Redesigning a minibinder against a DUF2190 protein

The target is a DUF2190 domain-containing protein from Pseudomonadota, and the sequence used here may be just one domain of it. Its binding site spreads over several strands and nearby loops, mixing charged, polar and greasy side chains.

Target sequence: MRNHGLVKTFFAAAAFEGYRIVKFGADDDTVALATAPADKSLGVVDMLGASAAGVSCDIVLTGIAEVEYGGPVTRNDDLTADAQGRAVVAASGNRIIGKAMATGVLGDIGSVLLDRGVAA

Starting design, a helical minibinder of 90 residues: SKKERYINYAKEMKQYYVERKRLLLENFDEDDEDDQRDLRTLRERIKEADKVIKILEEHFDDEELVERLLREAGLESYYPAIRHHLRNLQ

Predicted starting complex, target first:
């Protein structure tokens, strides 16, 4: 399920695959892969990802984004980033990228309603 | 067929960028550098998708040739992206 709201172009700090959770890089116009539940996640890169550092990539900032799951996810779970920028179920205190819109398993291209926060 | 599924997804990618461009232009600010960057990127994505579609239509049966042609055009990310997306569909 996909219904993007705001999508903006950023420069990539490194190569990463599509459908991954990203955070700000070193500059206002740069994003890097989110790799931990504590990362202040910004959004989700579209299906093209980034092929190298310095290339333009398209980041979904609002709405419903497609995101790769990093483990089992149930609809309505709060989602956070794993070490590879995939969406996994958040534990209490983790940063949240959003709410799962579909149930799925490791490797699925799942769905997230972007709603940044902290898991209860 | 696999070929048809790959080409259809590449066409879906193109239409996604076409629709994003249409929405951007509805409230486009010519003096805003962020809007200008987004428009340049979307125009480029549409041209890229057209080239990917053509390469797939002409050469799909020769995977090495497809990958080489995409790499030479700077479009190497497209083939893995299509393959990744279609791996999870059935």
């Amino acid at each position: 399920m996909r219904n993007h709201g705001l999508v903006k172009t950023f420069f990539a700090a490194a190569a990463f695959e599509g459908y991954r959770i990203v955070k700000f890089g070193a500059d206002d116009d740069t994003v890097a892969l989110a790799t931990a539940p504590a990362d202040k996640s910004l959004g989700v890169v579209d299906m093209l990802g980034a092929s190298a550092a310095g290339v333009s990539c398209d980041i979904v900032l609002t709405g419903i984004a497609e995101v790769e799951y990093g483990g089992p996810v149930t609809r309505n779970d709060d989602l956070t980033a794993d070490a590879q920028g995939r969406a996994v179920v958040a534990a209490s205190g983790n940063r949240i990228i959003g709410k799962a819109m579909a149930t799925g398993v490791l490797g699925d291209i799942g769905s997230v309603l972007l709603d940044r926060g902290v898991a209860a | 067929s696999k070929k048809e599924r790959y080409i259809n997804y590449a066409k879906e990618m193109k239409q996604y960028y076409v629709e994003r461009k249409r929405l951007l232009l509805e409230n486009f600010d010519e003096d805003d550098e962020d809007d200008q960057r987004d428009l340049r990127t979307l125009r480029e994505r549409i041209k890229e998708a057209d080239k990917v579609i053509k390469i797939l239509e002409e050469h799909f049966d020769d995977e090495e040739l497809v990958e080489r042609l995409l790499r030479e055009a700077g479009l190497e990310s497209y083939y893995p992206a299509i393959r990744h997306h279609l791996r999870n569909l059935q």

On the target, the strands present H4, V7, K8, T9, Y19, S56, D58 and I109, while the loops supply R2, D46, M47 and L48. The binder meets them with helices 1, 2 and 4. Each step makes one or more swaps in the working design, the best so far, and is compared with it. All structures and binding effects here come from computed models of the complex and their ratings, not from measurement.

We begin with N88->Q in binder helix 4, where the asparagine only grazes target G107, D108 and I109. The variant ranks level with the start and is not kept. The glutamine is a little longer, but finds no lasting partner in this model.

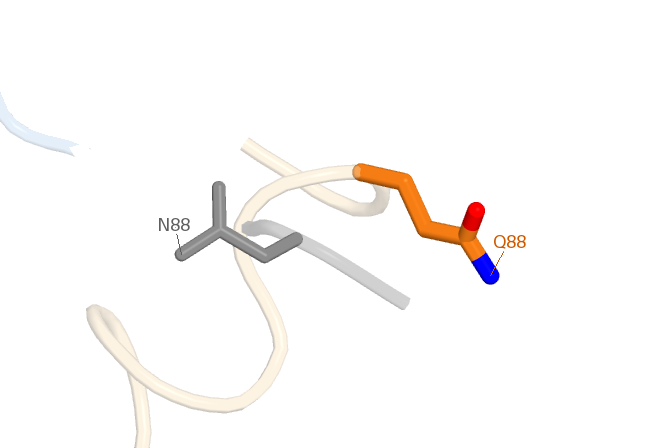
N88->Q, with the old binder laid onto the new pose and no target residue near enough to draw; close-ups show old side chains in gray, new ones in orange and target residues in blue. Throughout, dashed lines are the polar contacts of just the one model drawn; a bond that most other predictions lack is treated as absent in the text.

In helix 1, binder Y17 forms a hydrogen bond with target D46, and the swap is Y17->R. The variant ranks far lower and is dropped. Arginine might seem a natural partner for aspartate, but the complex can no longer be modelled reliably. A flexible, charged chain is probably a poor substitute for a rigid ring that positions a hydroxyl beside a greasy loop.

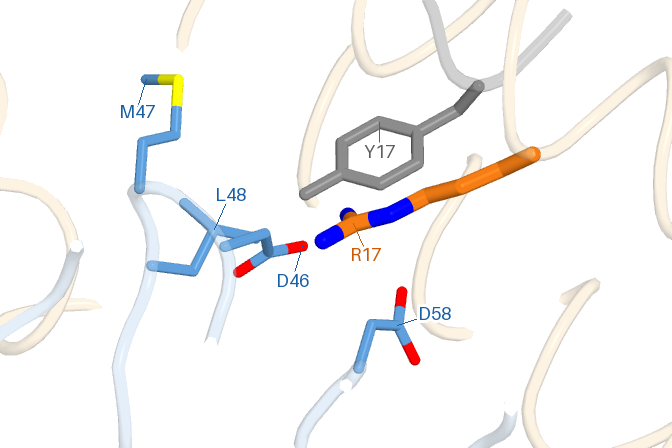
Y17->R with target D46, M47, L48 and D58.

H59->N changes a helix 2 residue that has no regular contact with the target. Predicted affinity is essentially unchanged, so H59 stays. The asparagine also lies clear of the interface, which likely explains the tie.

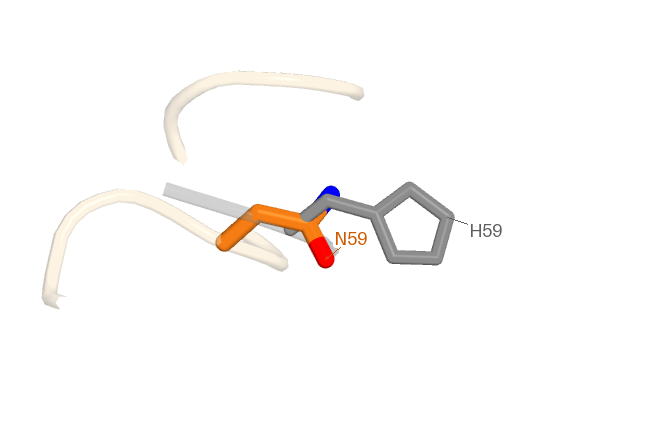
H59->N, with no target residue close enough to draw.

The next step combines Y9->P, R45->G and N88->H. Binder Y9 brushes target Y19 and M47, and N88 skims the stretch around target I109. Binder R45 rests against target L48, hydrogen-bonds to the backbone of S56 and forms a salt bridge with D58. The combination comes out far behind in the prediction and is discarded. No dependable complex emerges. Proline and glycine both tend to destabilize helices, and glycine cannot replace the arginine's contacts, but the loss cannot be pinned on one swap.

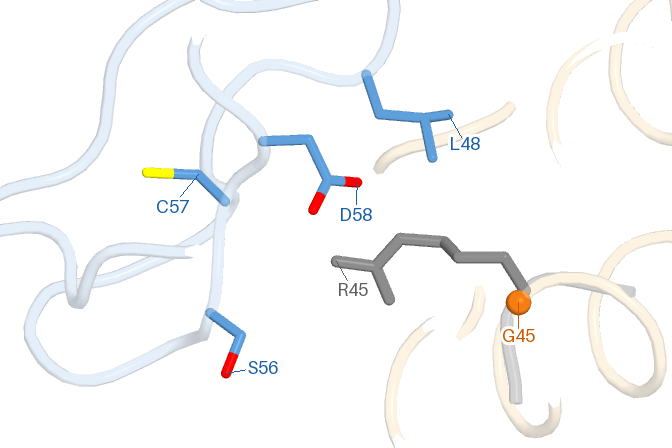
R45->G with target L48, S56, C57 and D58, the variant laid onto the earlier design's pose.

Binder H84, in helix 4, lies against target Y19 and I109. With H84->P, predicted affinity is much lower, and the histidine is retained. The variant's placement on the target is uncertain. Proline lacks the backbone NH that a helix needs for hydrogen bonding, so it may distort this part of the binding face.

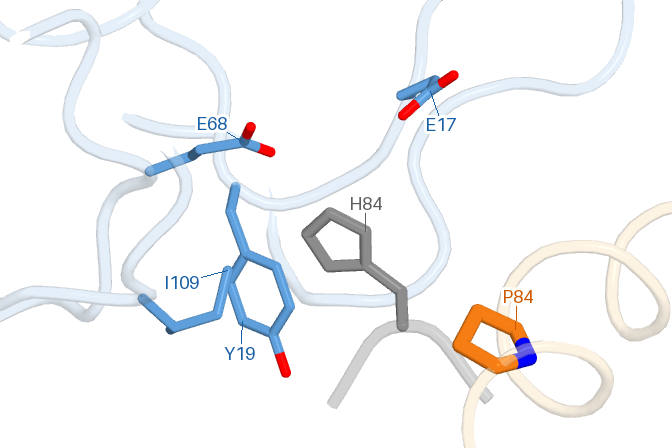
H84->P with target E17, Y19, E68 and I109, the variant laid onto the earlier design's pose.

R20->F, Y78->L and A81->K are tried together. Binder R20 touches target V7 and forms a salt bridge with D58, while in helix 4, Y78 leans on target L48 and A81 on M47. This variant ranks far lower and is set aside. Again there is no trustworthy model of the complex. Phenylalanine cannot pair with aspartate, leucine offers less surface than tyrosine, and lysine brings bulk and charge to a methionine; any of these could contribute.

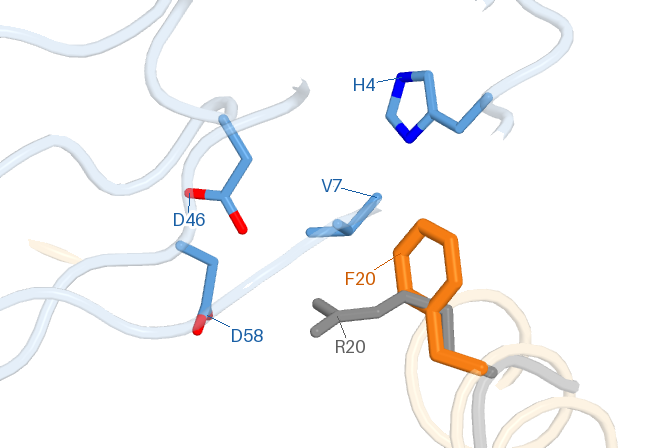
R20->F with target H4, V7, D46 and D58, the variant laid onto the earlier design's pose.

In helix 2, binder T41 touches only target T9, and the swap is T41->H. Predicted affinity is much higher, and this becomes the working design. The histidine keeps the contact with T9, extends to target S56, C57 and D58, and hydrogen-bonds to S56 and D58. Its ring, with nitrogens that can donate or accept hydrogen bonds, seems to reach polar partners that threonine is too short for. Elsewhere, binder R45 gives up its bond to the target S56 backbone, and N88 settles against target I109.

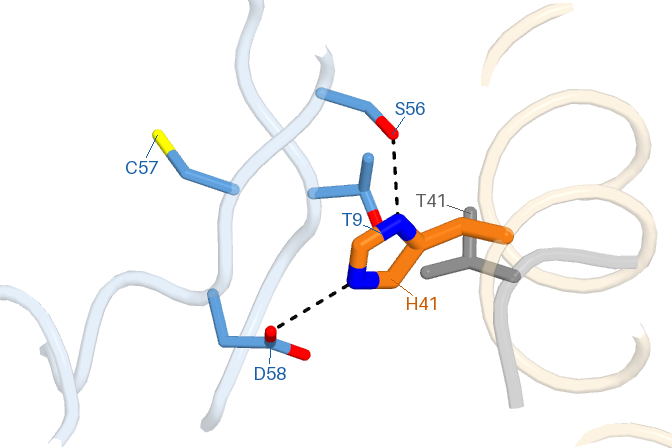
T41->H with target T9, S56, C57 and D58.

N88->Q now returns, with the binder's asparagine resting on target I109. This time it comes out ahead in the prediction and joins H41 in the working design. The glutamine also touches I109, and binder Y17 gains contact with target L48. Perhaps the extra methylene helps only once this end of helix 4 sits close to the target. The same swap can rank differently on a different background.

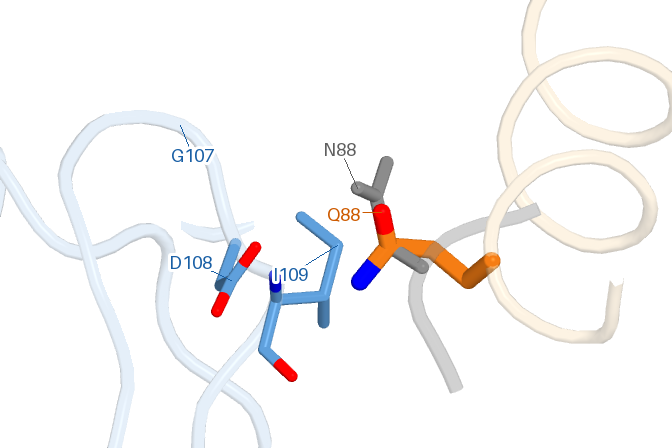
N88->Q with target G107, D108 and I109.

Y78->W enlarges the binder ring that lies against target L48. The ranking hardly moves, so Y78 remains. Tryptophan covers the same leucine, and a salt bridge appears between binder D35 and target K8 without a net benefit. Either aromatic ring apparently serves here.

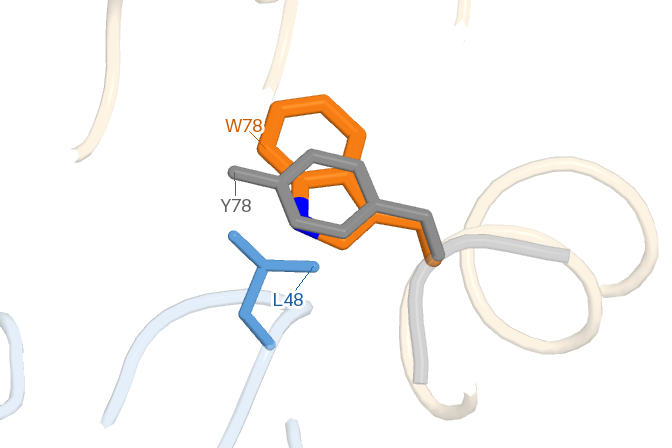
Y78->W with target L48.

Binder E64 sits in helix 3, out of contact with the target. E64->A leaves predicted affinity about where it was and is not adopted. The alanine touches nothing on the target either, and the lost charge seems to matter little.

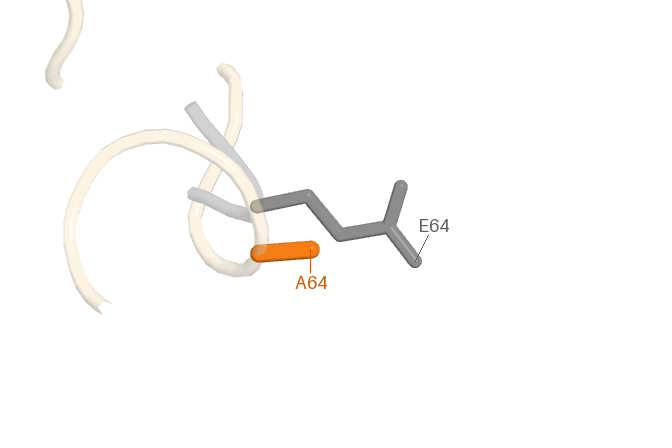
E64->A, with no target residue close enough to draw.

R20->K keeps the positive charge of the binder residue that touches target V7 and pairs with D58. The variant falls far behind in the prediction, and arginine stays. The binder can no longer be placed with confidence. Charge alone appears insufficient: arginine's longer reach and flat guanidinium group may be needed to engage D58, which would also fit the earlier result with phenylalanine.

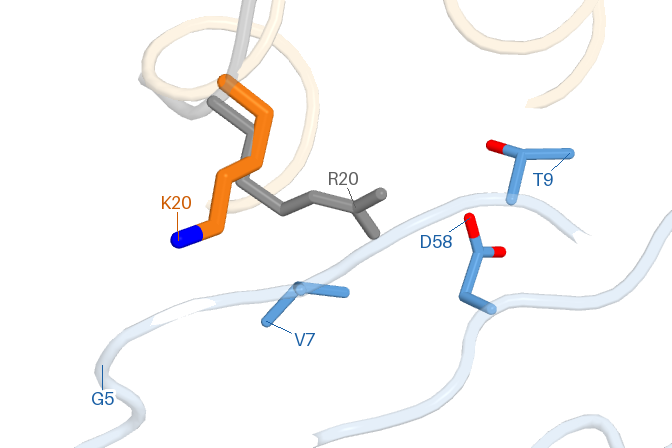
R20->K with target G5, V7, T9 and D58.

In helix 1, binder Y16 lies against target H4 and hydrogen-bonds to it. Y16->T ranks lower and is not carried forward. Threonine has a hydroxyl too, but seems too short to reach the target. Other contacts shift as well. Binder Y17 loses target D46 and L48, binder D38 loses its bond to the target T9 backbone, and binder R37 comes near the like-charged target K8. Binder Y9 does gain contact with target M47, but the overall picture suggests that Y16 helps seat the whole binder.

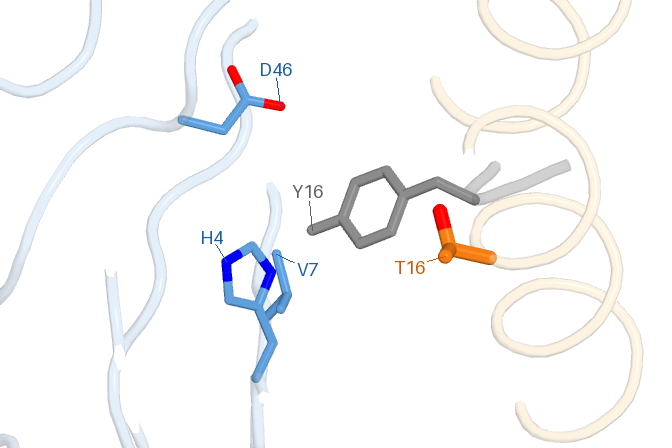
Y16->T with target H4, V7 and D46.

Another step brings together I7->V in helix 1 with P80->N and H84->Q in helix 4. Of the old binder residues, only H84 reliably touches the target, at I109. Predicted affinity is higher, and all three swaps enter the working design. Q84 contacts both target Y19 and I109, while V7 and N80 stay off the interface. The flexible glutamine may fit that patch better, or removing a proline may ease helix 4, but no variant separates these effects.

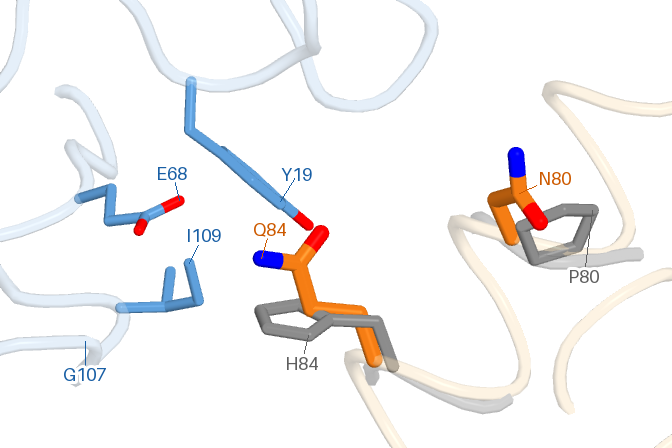
H84->Q and P80->N with target Y19, E68, G107 and I109.

E33->K reverses a charge in binder helix 2, at a residue with no persistent target contact. It comes out even in the prediction, so E33 is kept. The lysine finds no partner either, and is presumably too far from the target's charges to matter.

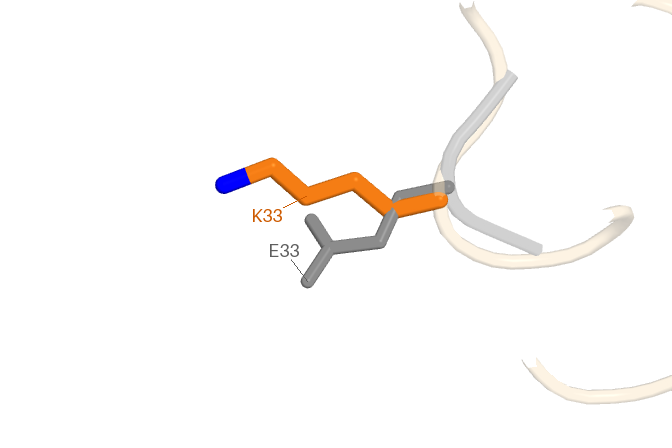
E33->K, with no target residue close enough to draw.

Binder A81 sits against target M47, and A81->M puts a longer greasy chain there. The variant ranks far lower, leaving alanine in place. Methionine touches target Y19 as well as M47, and binder Q88 gains a hydrogen bond to the target I109 backbone, but binder Q84 loses its contact with Y19. The larger side chain may crowd a close fit and displace its neighbour. Added contacts do not guarantee a better prediction.

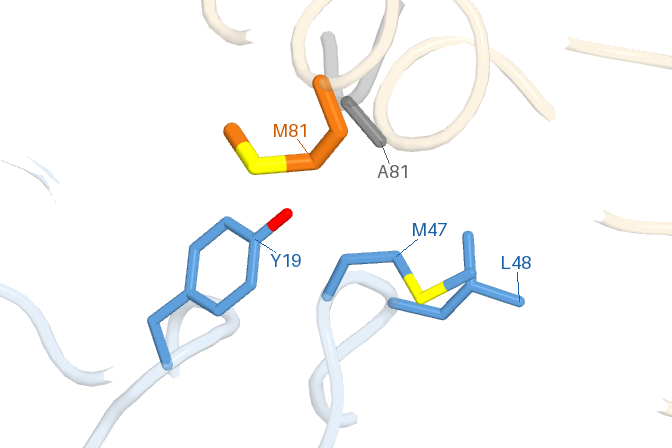
A81->M with target Y19, M47 and L48.

Y16->R, A81->K and Q84->G come as one step. Binder Y16 touches target R2 and H4 and hydrogen-bonds to H4, A81 meets target M47, and Q84 spans target Y19 and I109. Predicted affinity is much lower, and the working design stands. R16 keeps the tyrosine's contacts but puts a positive charge beside target R2. K81 reaches target M47 and L48, bonding to the L48 backbone, and G84 loses touch with the target. Other contacts trade places: binder E12 gains a salt bridge with target R2, for example, while Y17 slips off target L48. Repulsion, crowding and lost packing are all plausible causes, and their shares are unknown.

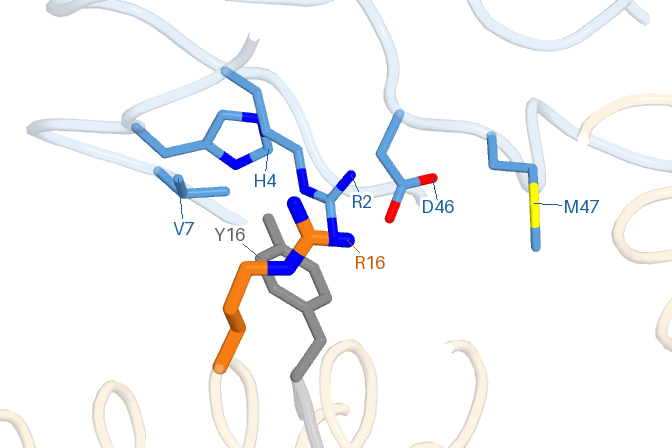
Y16->R with target R2, H4, V7, D46 and M47.

The best design overall carries I7->V, T41->H, P80->N, H84->Q and N88->Q. It ranks far higher than the start, and its interface is predicted with confidence.

Final design: SKKERYVNYAKEMKQYYVERKRLLLENFDEDDEDDQRDLRHLRERIKEADKVIKILEEHFDDEELVERLLREAGLESYYNAIRQHLRQLQ

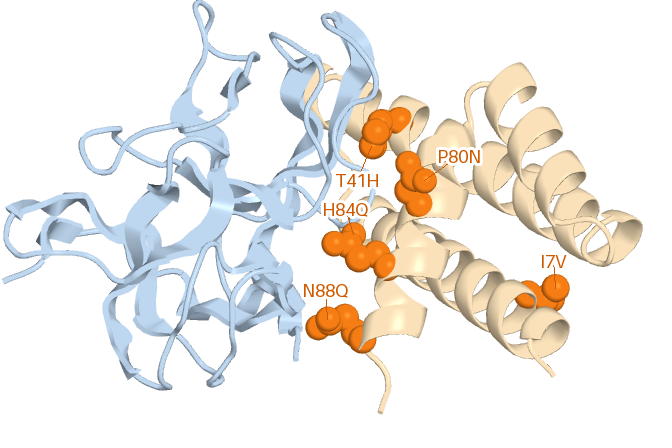
The whole final complex, with the target in pale blue, the binder in pale orange and side chains that differ from the start as orange spheres.

For this target, the predictions favor a binder that surrounds D58 with well-placed polar groups: arginine at binder position 20, where even lysine falls short, and histidine at 41, which also reaches target S56. Binder R45 adds a salt bridge to D58, and D38 holds target K8 and T9, though neither was changed on its own. In helix 1, tyrosines at 16 and 17 combine ring packing with hydrogen bonds to target H4 and D46.

The greasy target pair M47 and L48 is best met by binder M13 and Y17, an aromatic ring at 78 and a small residue at 81. Glutamines at 84 and 88 suit the patch around target Y19 and I109, with the evidence for 84 coming from a combined step. The predictions disfavor proline at 84, bulk at 81, a short side chain at 16 and arginine at 17. Positive charge beside target R2 is also suspect, while the swaps at 33, 59 and 64, away from the interface, make little predicted difference.